Engineer: The target is the bacterial imidazole glycerol phosphate synthase subunit HisH.

Target sequence: MTDARPTIAIIDCAHGNLFSIAQACQRVGLEPLVTHDAGAIADAGAVILPGVGAFGTAMEEIRARNLIAPIEKAAASGRPFVGICLGMQLLFEESREFGTHGGLGLLKGDVVRFDETREEGLRSKVPQVGWNRIRPSQGETWTGNLLDGIAPDSYVYFLHSFYVRPSDPQARLALTTYGGESYCSAVQHGNIAAFQFHPERSGPIGLAIFRNLAKLVSA

Starting minibinder: MGIMEAIDEYFKLQDEFIAKYAGSDDKKAKELFEKFYMYLSMFEETGDVKYLEEGIKMAKMALAR

Backbone model:
Amino acid sequence: MTDARPTIAIIDCAHGNLFSIAQACQRVGLEPLVTHDAGAIADAGAVILPGVGAFGTAMEEIRARNLIAPIEKAAASGRPFVGICLGMQLLFEESREFGTHGGLGLLKGDVVRFDETREEGLRSKVPQVGWNRIRPSQGETWTGNLLDGIAPDSYVYFLHSFYVRPSDPQARLALTTYGGESYCSAVQHGNIAAFQFHPERSGPIGLAIFRNLAKLVSA
Amino acid sequence: MGIMEAIDEYFKLQDEFIAKYAGSDDKKAKELFEKFYMYLSMFEETGDVKYLEEGIKMAKMALAR
């Protein structure tokens, strides 16, 4: 077997926790490459679409850097494709963030804001900032996917005001409850996985996700 | 300390800090997480290792409690 580290392309769309994601990759034996070069993205063993900030702005950056086709190609390639935080939301068809914005449309569904209006006796702050639990979607187990070996109700780090609503309930890999709402905190559809939380800032649980990615790339 | 040593120490301490405080209702712990991640962001923007060193110092003090 070669001892060369598999290359992971981290898409440089001008926003996100690129350093933290790169460090997480290195810690699990992957070789991170922050890039917006179509050839590098096509050649990598896996692709990470990161992001923080506004949905519409991120989509404008992706178009300006000519990243639509490379992203679509990578997602269709069968190699692992991972969305993180805003990168998860961008995979969907549209977002209600500051108007209506078209996304990449790789997954069916939309992106909506948490409701600050509460049921009596329940209150939530928007954005959700902090540690919260993830649990399997009903009928789902975390075997053979990026959440493999992670215990239900593990804590991970969240920082977001919007969340995805997948049209396909079978795409929901994990759920999280915040402010009286259960929402999709992770998706899986073929080679595409995505997480609303920040695995790169979630300590050992987050590293386990990156370790699972390393296993998939090396298989 | 050198920049690579600071990076390694920072992420090691991050793991320890998270193991102790993730999911805590302690308001002080929440404030410390926000400050800890602020230092990481400042390092990411500037490349100045002093921000990692401040985060390391803060994490060590919090873990000693």
């Amino acid at each position: 077997m070669t001892d060369a580290r598999p290359t992971i392309a981290i898409i440089d769309c001008a926003h996100g926790n690129l350093f933290s994601i790169a460090q997480a990759c290195q810690r699990v034996g992957l070789e991170p490459l922050v890039t917006h070069d179509a050839g590098a993205i096509a050649d990598a063993g896996a692709v990470i679409l990161p992001g923080v900030g506004a949905f519409g702005t991120a989509m404008e950056e992706i178009r300006a850097r000519n990243l639509i086709a490379p992203i679509e190609k990578a997602a269709a390639s069968g190699r692992p494709f991972v969305g993180i935080c805003l990168g998860m939301q961008l995979l969907f068809e549209e977002s209600r963030e500051f108007g209506t914005h078209g996304g990449l449309g790789l997954l069916k569904g939309d992106v909506v804001r948490f409701d600050e209006t509460r049921e009596e006796g329940l209150r939530s702050k928007v954005p959700q900032v902090g540690w919260n639990r993830i649990r399997p979607s009903q009928g789902e187990t975390w075997t053979g996917n990026l959440l493999d070996g992670i215990a239900p109700d593990s804590y991970v780090y969240f920082l977001h005001s919007f969340y995805v609503r997948p049209s396909d309930p079978q795409a929901r890999l994990a759920l999280t409850t915040y402010g009286g709402e259960s929402y999709c905190s992770a998706v899986q559809h073929g080679n595409i996985a995505a997480f609303q939380f920040h695995p790169e800032r979630s300590g050992p649980i987050g590293l386990a996700i990156f370790r699972n990615l390393a296993k998939l790339v090396s298989a | 300390m050198g920049i690579m040593e600071a990076i390694d120490e920072y992420f090691k301490l991050q793991d320890e800090f998270i193991a102790k405080y993730a999911g805590s209702d302690d308001k002080k712990a929440k404030e410390l997480f926000e400050k800890f991640y602020m230092y990481l962001s400042m390092f990411e923007e500037t490349g100045d290792v002093k921000y990692l060193e401040e985060g390391i110092k803060m994490a060590k003090m919090a873990l000693a409690r």

All structures and binding effects here are computed predictions that only experiments could confirm.

The first mutant changes binder glutamine 14 to methionine, isoleucine 18 to methionine and phenylalanine 33 to isoleucine. What happens?

Analyst: Gln14 grazes the target's Glu200 and Arg201, Ile18 rests on its Trp131, Ser202 and Gly203, and Phe33 also meets Trp131. The mutant scores far below the starting design, our baseline. No reliable binding pose emerges, perhaps because two contacts with Trp131 change together.

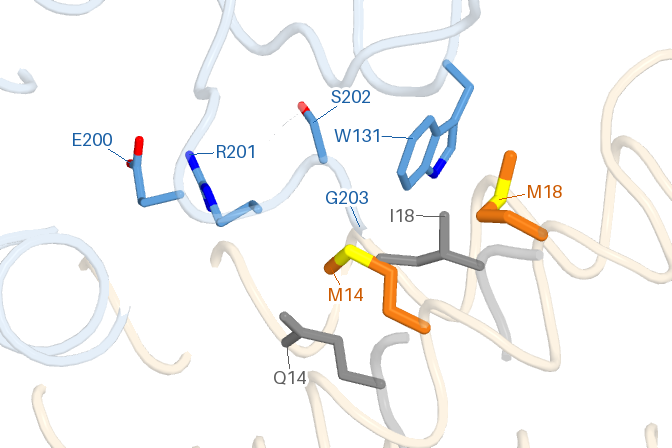
Isoleucine 18 to methionine and glutamine 14 to methionine near target Trp131 and Arg201, with old side chains gray, new ones orange and target residues blue. Each close-up shows one of several predicted models, with close polar atoms joined by dashes; the discussion ignores those that don't recur across predictions.

Engineer: What about glutamine 14 to asparagine, aspartate 15 to glutamate and serine 41 to methionine?

Analyst: Asp15 forms a salt bridge with target Arg27 and touches Pro204, while Gln14 and Ser41 both skim target Arg201. This one lands far below the baseline and cannot be placed confidently. The longer glutamate or bulkier methionine may fit poorly, but their effects are inseparable.

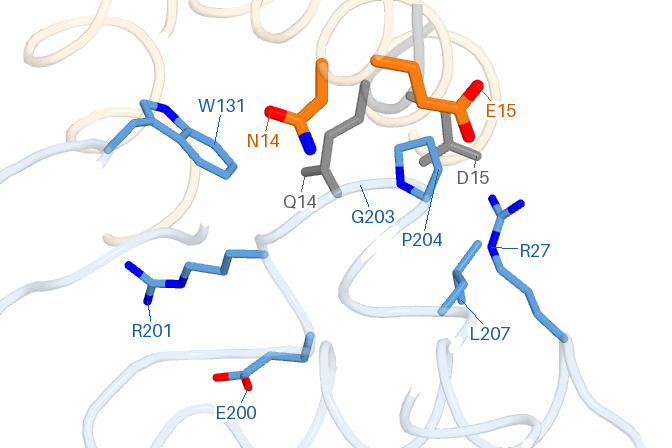
Aspartate 15 to glutamate and glutamine 14 to asparagine, near target Arg27, Arg201 and Pro204.

Engineer: And phenylalanine 11 to leucine, glutamate 31 to lysine and phenylalanine 33 to isoleucine?

Analyst: Phe11 lies against target Phe19, Gln23 and Arg27, and Phe33 against target Trp131; Glu31 has no lasting contact. The mutant scores below the baseline. Leu11 only brushes Gln23, neither Lys31 nor Ile33 holds a contact, and binder Ile7 loses Gln23. Thinner packing at both patches is the likely cost.

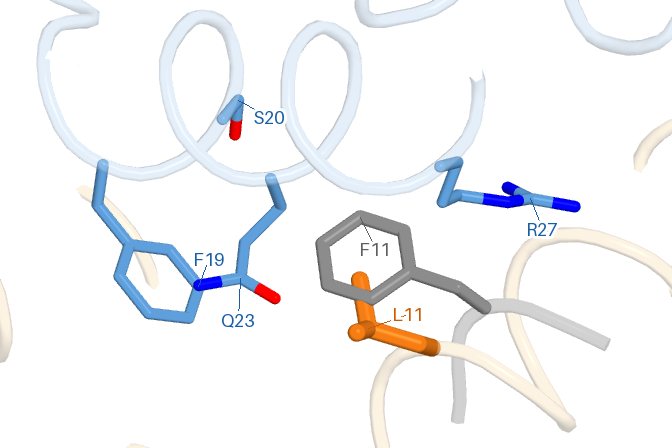
Phenylalanine 11 to leucine, beside target Phe19, Gln23 and Arg27.

Engineer: How about alanine 22 to leucine, leucine 40 to arginine and phenylalanine 43 to tryptophan?

Analyst: Ala22, in the binder's loop, touches target Trp131, while Leu40 and Phe43 on the second helix meet target Phe19. The result is far below the baseline, with no dependable pose. Larger side chains may crowd the interface, and the new arginine could repel target Arg201.

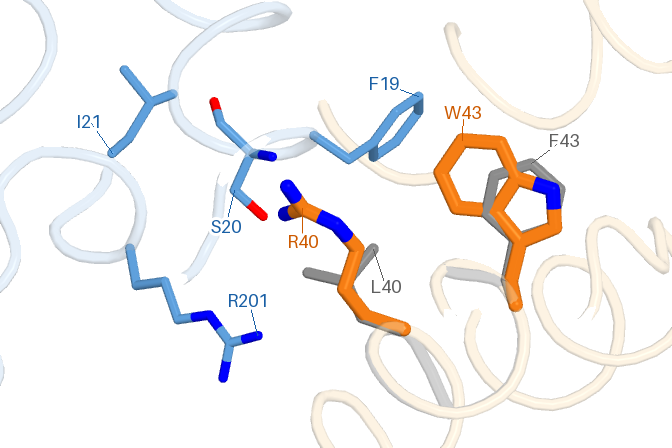
Leucine 40 to arginine and phenylalanine 43 to tryptophan, overlaid on the baseline pose near target Phe19 and Arg201.

Engineer: What comes of isoleucine 7 to phenylalanine, glutamine 14 to methionine and glutamate 34 to isoleucine?

Analyst: Ile7, on the first helix, contacts target Phe19 and Gln23. Gln14 grazes target Glu200 and Arg201, and Glu34 has no steady partner. This mutant scores above the baseline and replaces it. Phe7 and Met14 keep the same partners, while Ile34 reaches target Val129. Binder Leu40 gains Arg201, and Glu44 gains target Asn17 and the Ser20 backbone, though binder Phe11 and Ile18 lose some contacts. Added hydrophobic surface may help, but no single mutation can take the credit.

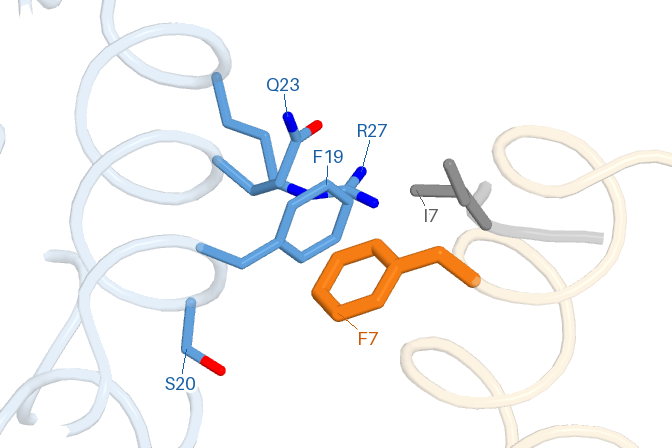
Isoleucine 7 to phenylalanine, beside target Phe19 and Gln23.

Engineer: On that baseline, what does leucine 40 to methionine do?

Analyst: Leu40 now leans on target Arg201. Methionine scores far below it. Met40 only skims target Ser20 and Arg201, binder Phe11 shifts off target Arg27, and binder Glu44 loses its salt bridge to Arg201. Branched leucine probably supports that arginine better than a flexible chain does.

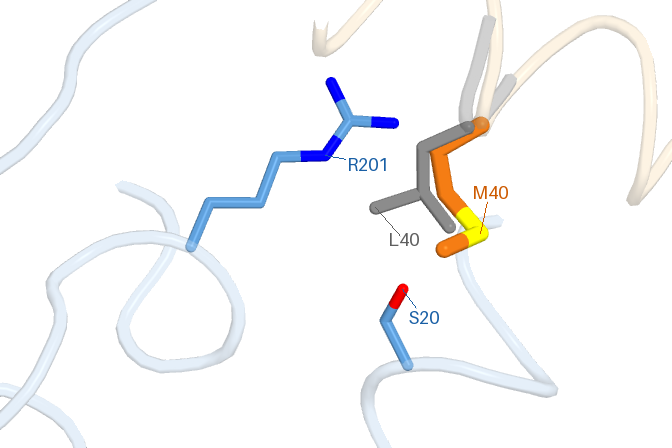
Leucine 40 to methionine, near target Ser20 and Arg201.

Engineer: And serine 41 to glutamine?

Analyst: In the baseline, Ser41 hydrogen-bonds to target Arg201. The mutant scores below that design. Gln41 makes only glancing contact with the arginine, and binder Glu44 loses target Phe19, although binder Met14 and Tyr37 gain packing. Glutamine may be too long to reproduce serine's bond.

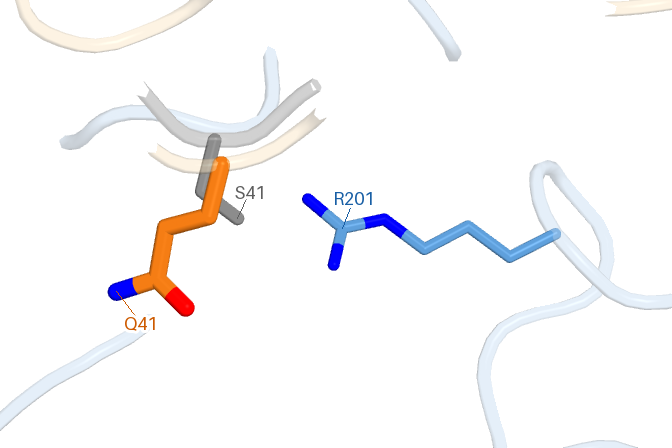
Serine 41 to glutamine, beside target Arg201.

Engineer: What about tyrosine 37 to arginine?

Analyst: Tyr37 nestles against target Tyr157 and Arg201 and hydrogen-bonds to the latter's backbone. This mutation alone drops the design far below the baseline, leaving no trustworthy pose. It likely sacrifices the ring's fit while bringing positive charge close to Arg201.

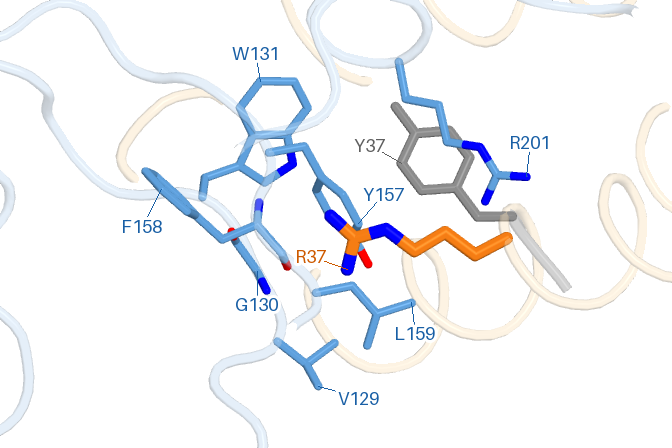
Tyrosine 37 to arginine, overlaid on the baseline pose near target Trp131, Tyr157 and Arg201.

Engineer: How does phenylalanine 33 to valine fare?

Analyst: Phe33 sits against target Trp131. Valine scores above the baseline and is carried forward. It still touches Trp131, and binder Ile3, Met14 and Asp15 gain contacts with target Phe19, Arg201 and Pro204, respectively. A smaller residue may let the helices settle better. Isoleucine made no such contact earlier, but it came with other mutations on a different baseline.

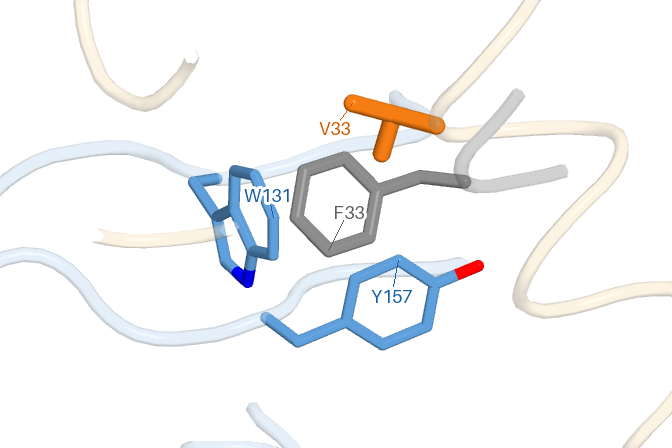
Phenylalanine 33 to valine, near target Trp131 and Tyr157.

Engineer: And glutamate 44 to arginine?

Analyst: Glu44 touches the target's Asn17, hydrogen-bonds to its Ser20 side chain and backbone, and pairs with its Arg201. Reversing the charge puts the mutant far below the baseline, without a credible pose. Arginine presumably cannot accept those hydrogen bonds and repels Arg201.

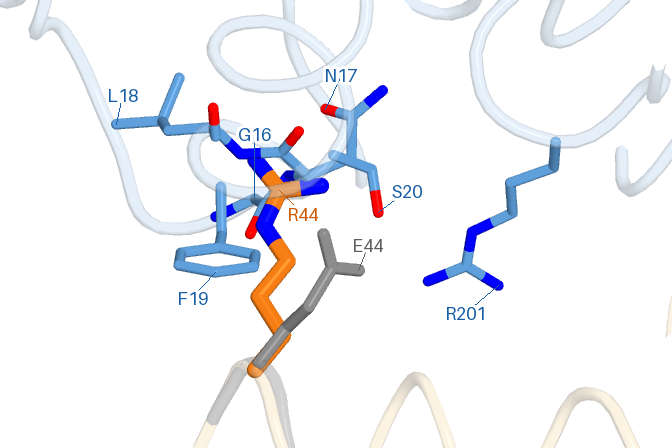
Glutamate 44 to arginine, overlaid on the baseline pose near target Asn17, Ser20 and Arg201.

Engineer: What of methionine 4 to glutamine, aspartate 8 to serine and isoleucine 18 to leucine?

Analyst: Met4 covers target Phe19 and Gln23, Asp8 forms a salt bridge with target Arg27, and Ile18 meets target Trp131 and Ser202. Together the mutations score far below the baseline. The pose is uncertain, so lost hydrophobic contact, lost charge and altered branching all remain possible causes.

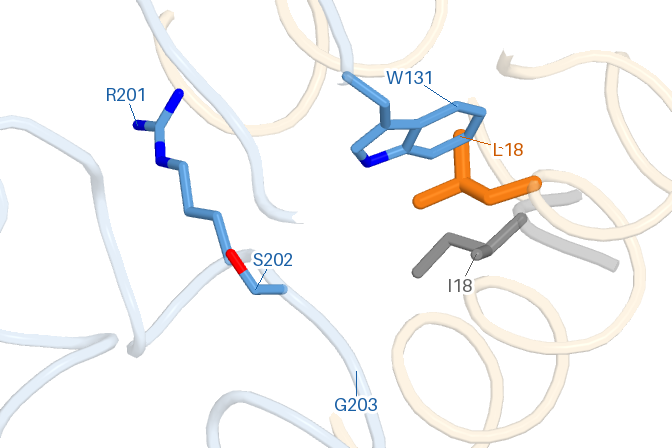
Isoleucine 18 to leucine, overlaid on the baseline pose near target Trp131 and Ser202.

Engineer: What happens with leucine 40 to glutamine?

Analyst: Leu40 still rests on target Arg201. The mutant comes in far below the baseline. Gln40 keeps that contact and adds a hydrogen bond to target Ser20, while binder Glu44 loses its bond to the Ser20 backbone. Burying an amide may be costly, but these contacts hardly explain so large a drop.

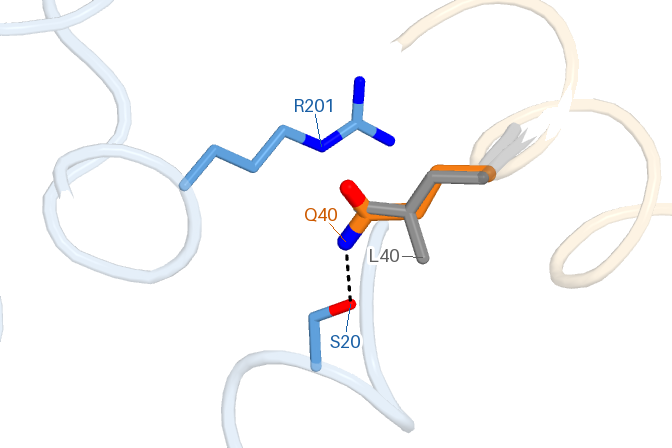
Leucine 40 to glutamine, near target Ser20 and Arg201.

Engineer: And phenylalanine 7 to serine, phenylalanine 17 to glycine and phenylalanine 43 to valine?

Analyst: Phe7 and Phe43 both press on target Phe19, with Phe7 also reaching Gln23, and Phe17 brushes target Trp131. Removing these rings scores far below the baseline, and no convincing complex forms. Packing around Phe19 probably suffers, and glycine may destabilize the first helix.

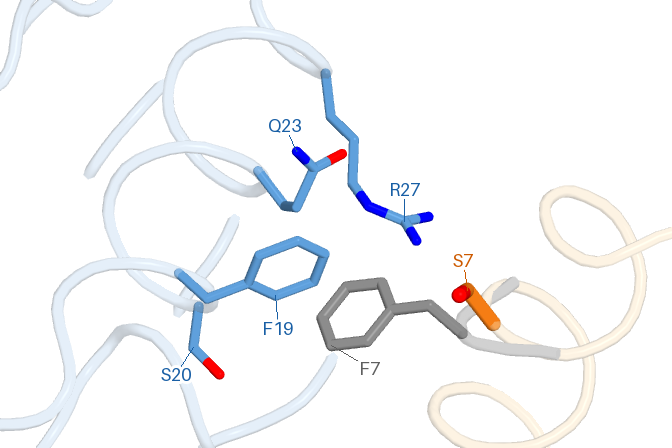
Phenylalanine 7 to serine, overlaid on the baseline pose near target Phe19 and Gln23.

Engineer: How about phenylalanine 17 to leucine?

Analyst: Phe17 has only that light contact with target Trp131. With leucine the design scores above the baseline and takes its place. Leu17 fits against Trp131, and binder Tyr21 joins it. The more compact side chain seems to let both settle around the indole ring.

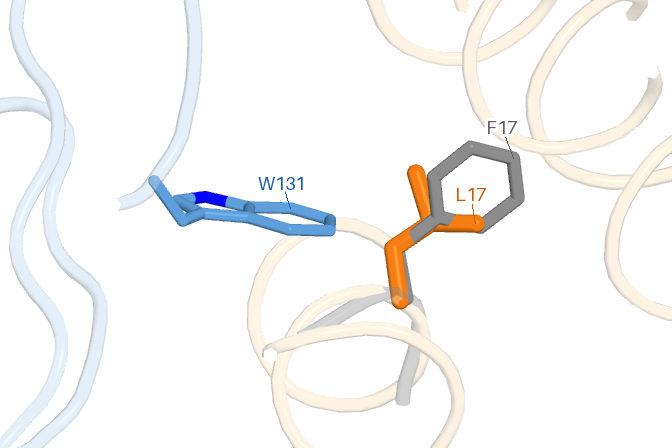
Phenylalanine 17 to leucine, beside target Trp131.

Engineer: What follows from leucine 17 to alanine, leucine 40 to isoleucine and glutamate 44 to valine?

Analyst: Leu17 contacts target Trp131, Leu40 contacts target Arg201, and Glu44 links the target's Asn17, Ser20 and Arg201. This mutant falls far below the baseline and has no reliable placement. Losing the carboxylate is a plausible cause, though the other mutations may contribute.

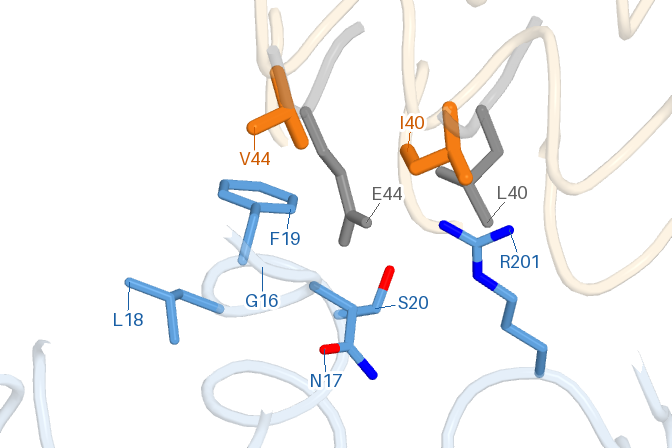
Glutamate 44 to valine and leucine 40 to isoleucine, overlaid on the baseline pose near target Asn17, Ser20 and Arg201.

Engineer: And phenylalanine 7 to aspartate, aspartate 15 to asparagine and leucine 17 to methionine?

Analyst: Phe7 touches target Phe19 and Gln23, Asp15 target Pro204, and Leu17 target Trp131. The mutant scores about level with the baseline, which stays. Asp7 keeps Phe19, hydrogen-bonds to Gln23 and forms a salt bridge with target Arg27, while Asn15 and Met17 retain their partners. Binder Glu44 gains a bond to the Phe19 backbone but loses its salt bridge, so gains and losses may cancel.

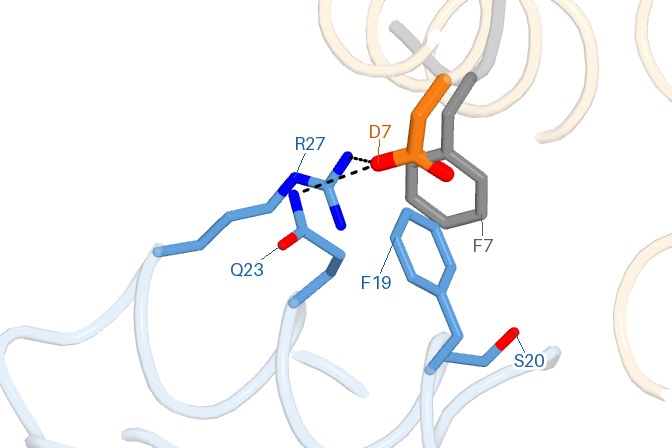
Phenylalanine 7 to aspartate, near target Phe19, Gln23 and Arg27.

Engineer: Which design is best overall?

Analyst: The one carrying isoleucine 7 to phenylalanine, glutamine 14 to methionine, phenylalanine 17 to leucine, phenylalanine 33 to valine and glutamate 34 to isoleucine. It scores far above the start, with a confidently predicted interface.

Final sequence: MGIMEAFDEYFKLMDELIAKYAGSDDKKAKELVIKFYMYLSMFEETGDVKYLEEGIKMAKMALAR

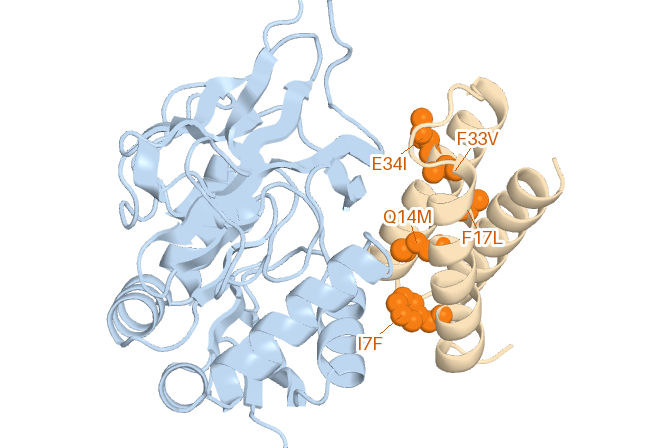
The final complex, with the target pale blue, the binder pale orange and side chains that differ from the start as orange spheres.

Engineer: What does this target want from a binder?

Analyst: Around target Arg201 and Ser20, the predictions favor Tyr37 for its ring and hydrogen bonds, Leu40 for its branched hydrophobic shape, Ser41 for its short hydroxyl and Glu44 for its carboxylate. Every lone substitution at these binder positions scores below its baseline.

At target Trp131, they favor moderately sized hydrophobic residues, with Leu17 and Val33 each preferred to phenylalanine, alongside binder Ile18, Tyr21 and Ala22. Target Phe19 is covered by binder Ile3, Met4, Phe7 and Phe43, and target Arg27 by Asp8 and Phe11. Evidence there comes only from combined mutations, and position 7 can tolerate aspartate in a mutant where it finds polar partners.

The predictions argue against positive charge near Arg201, methionine or glutamine at binder position 40, and stripping several packing side chains at once.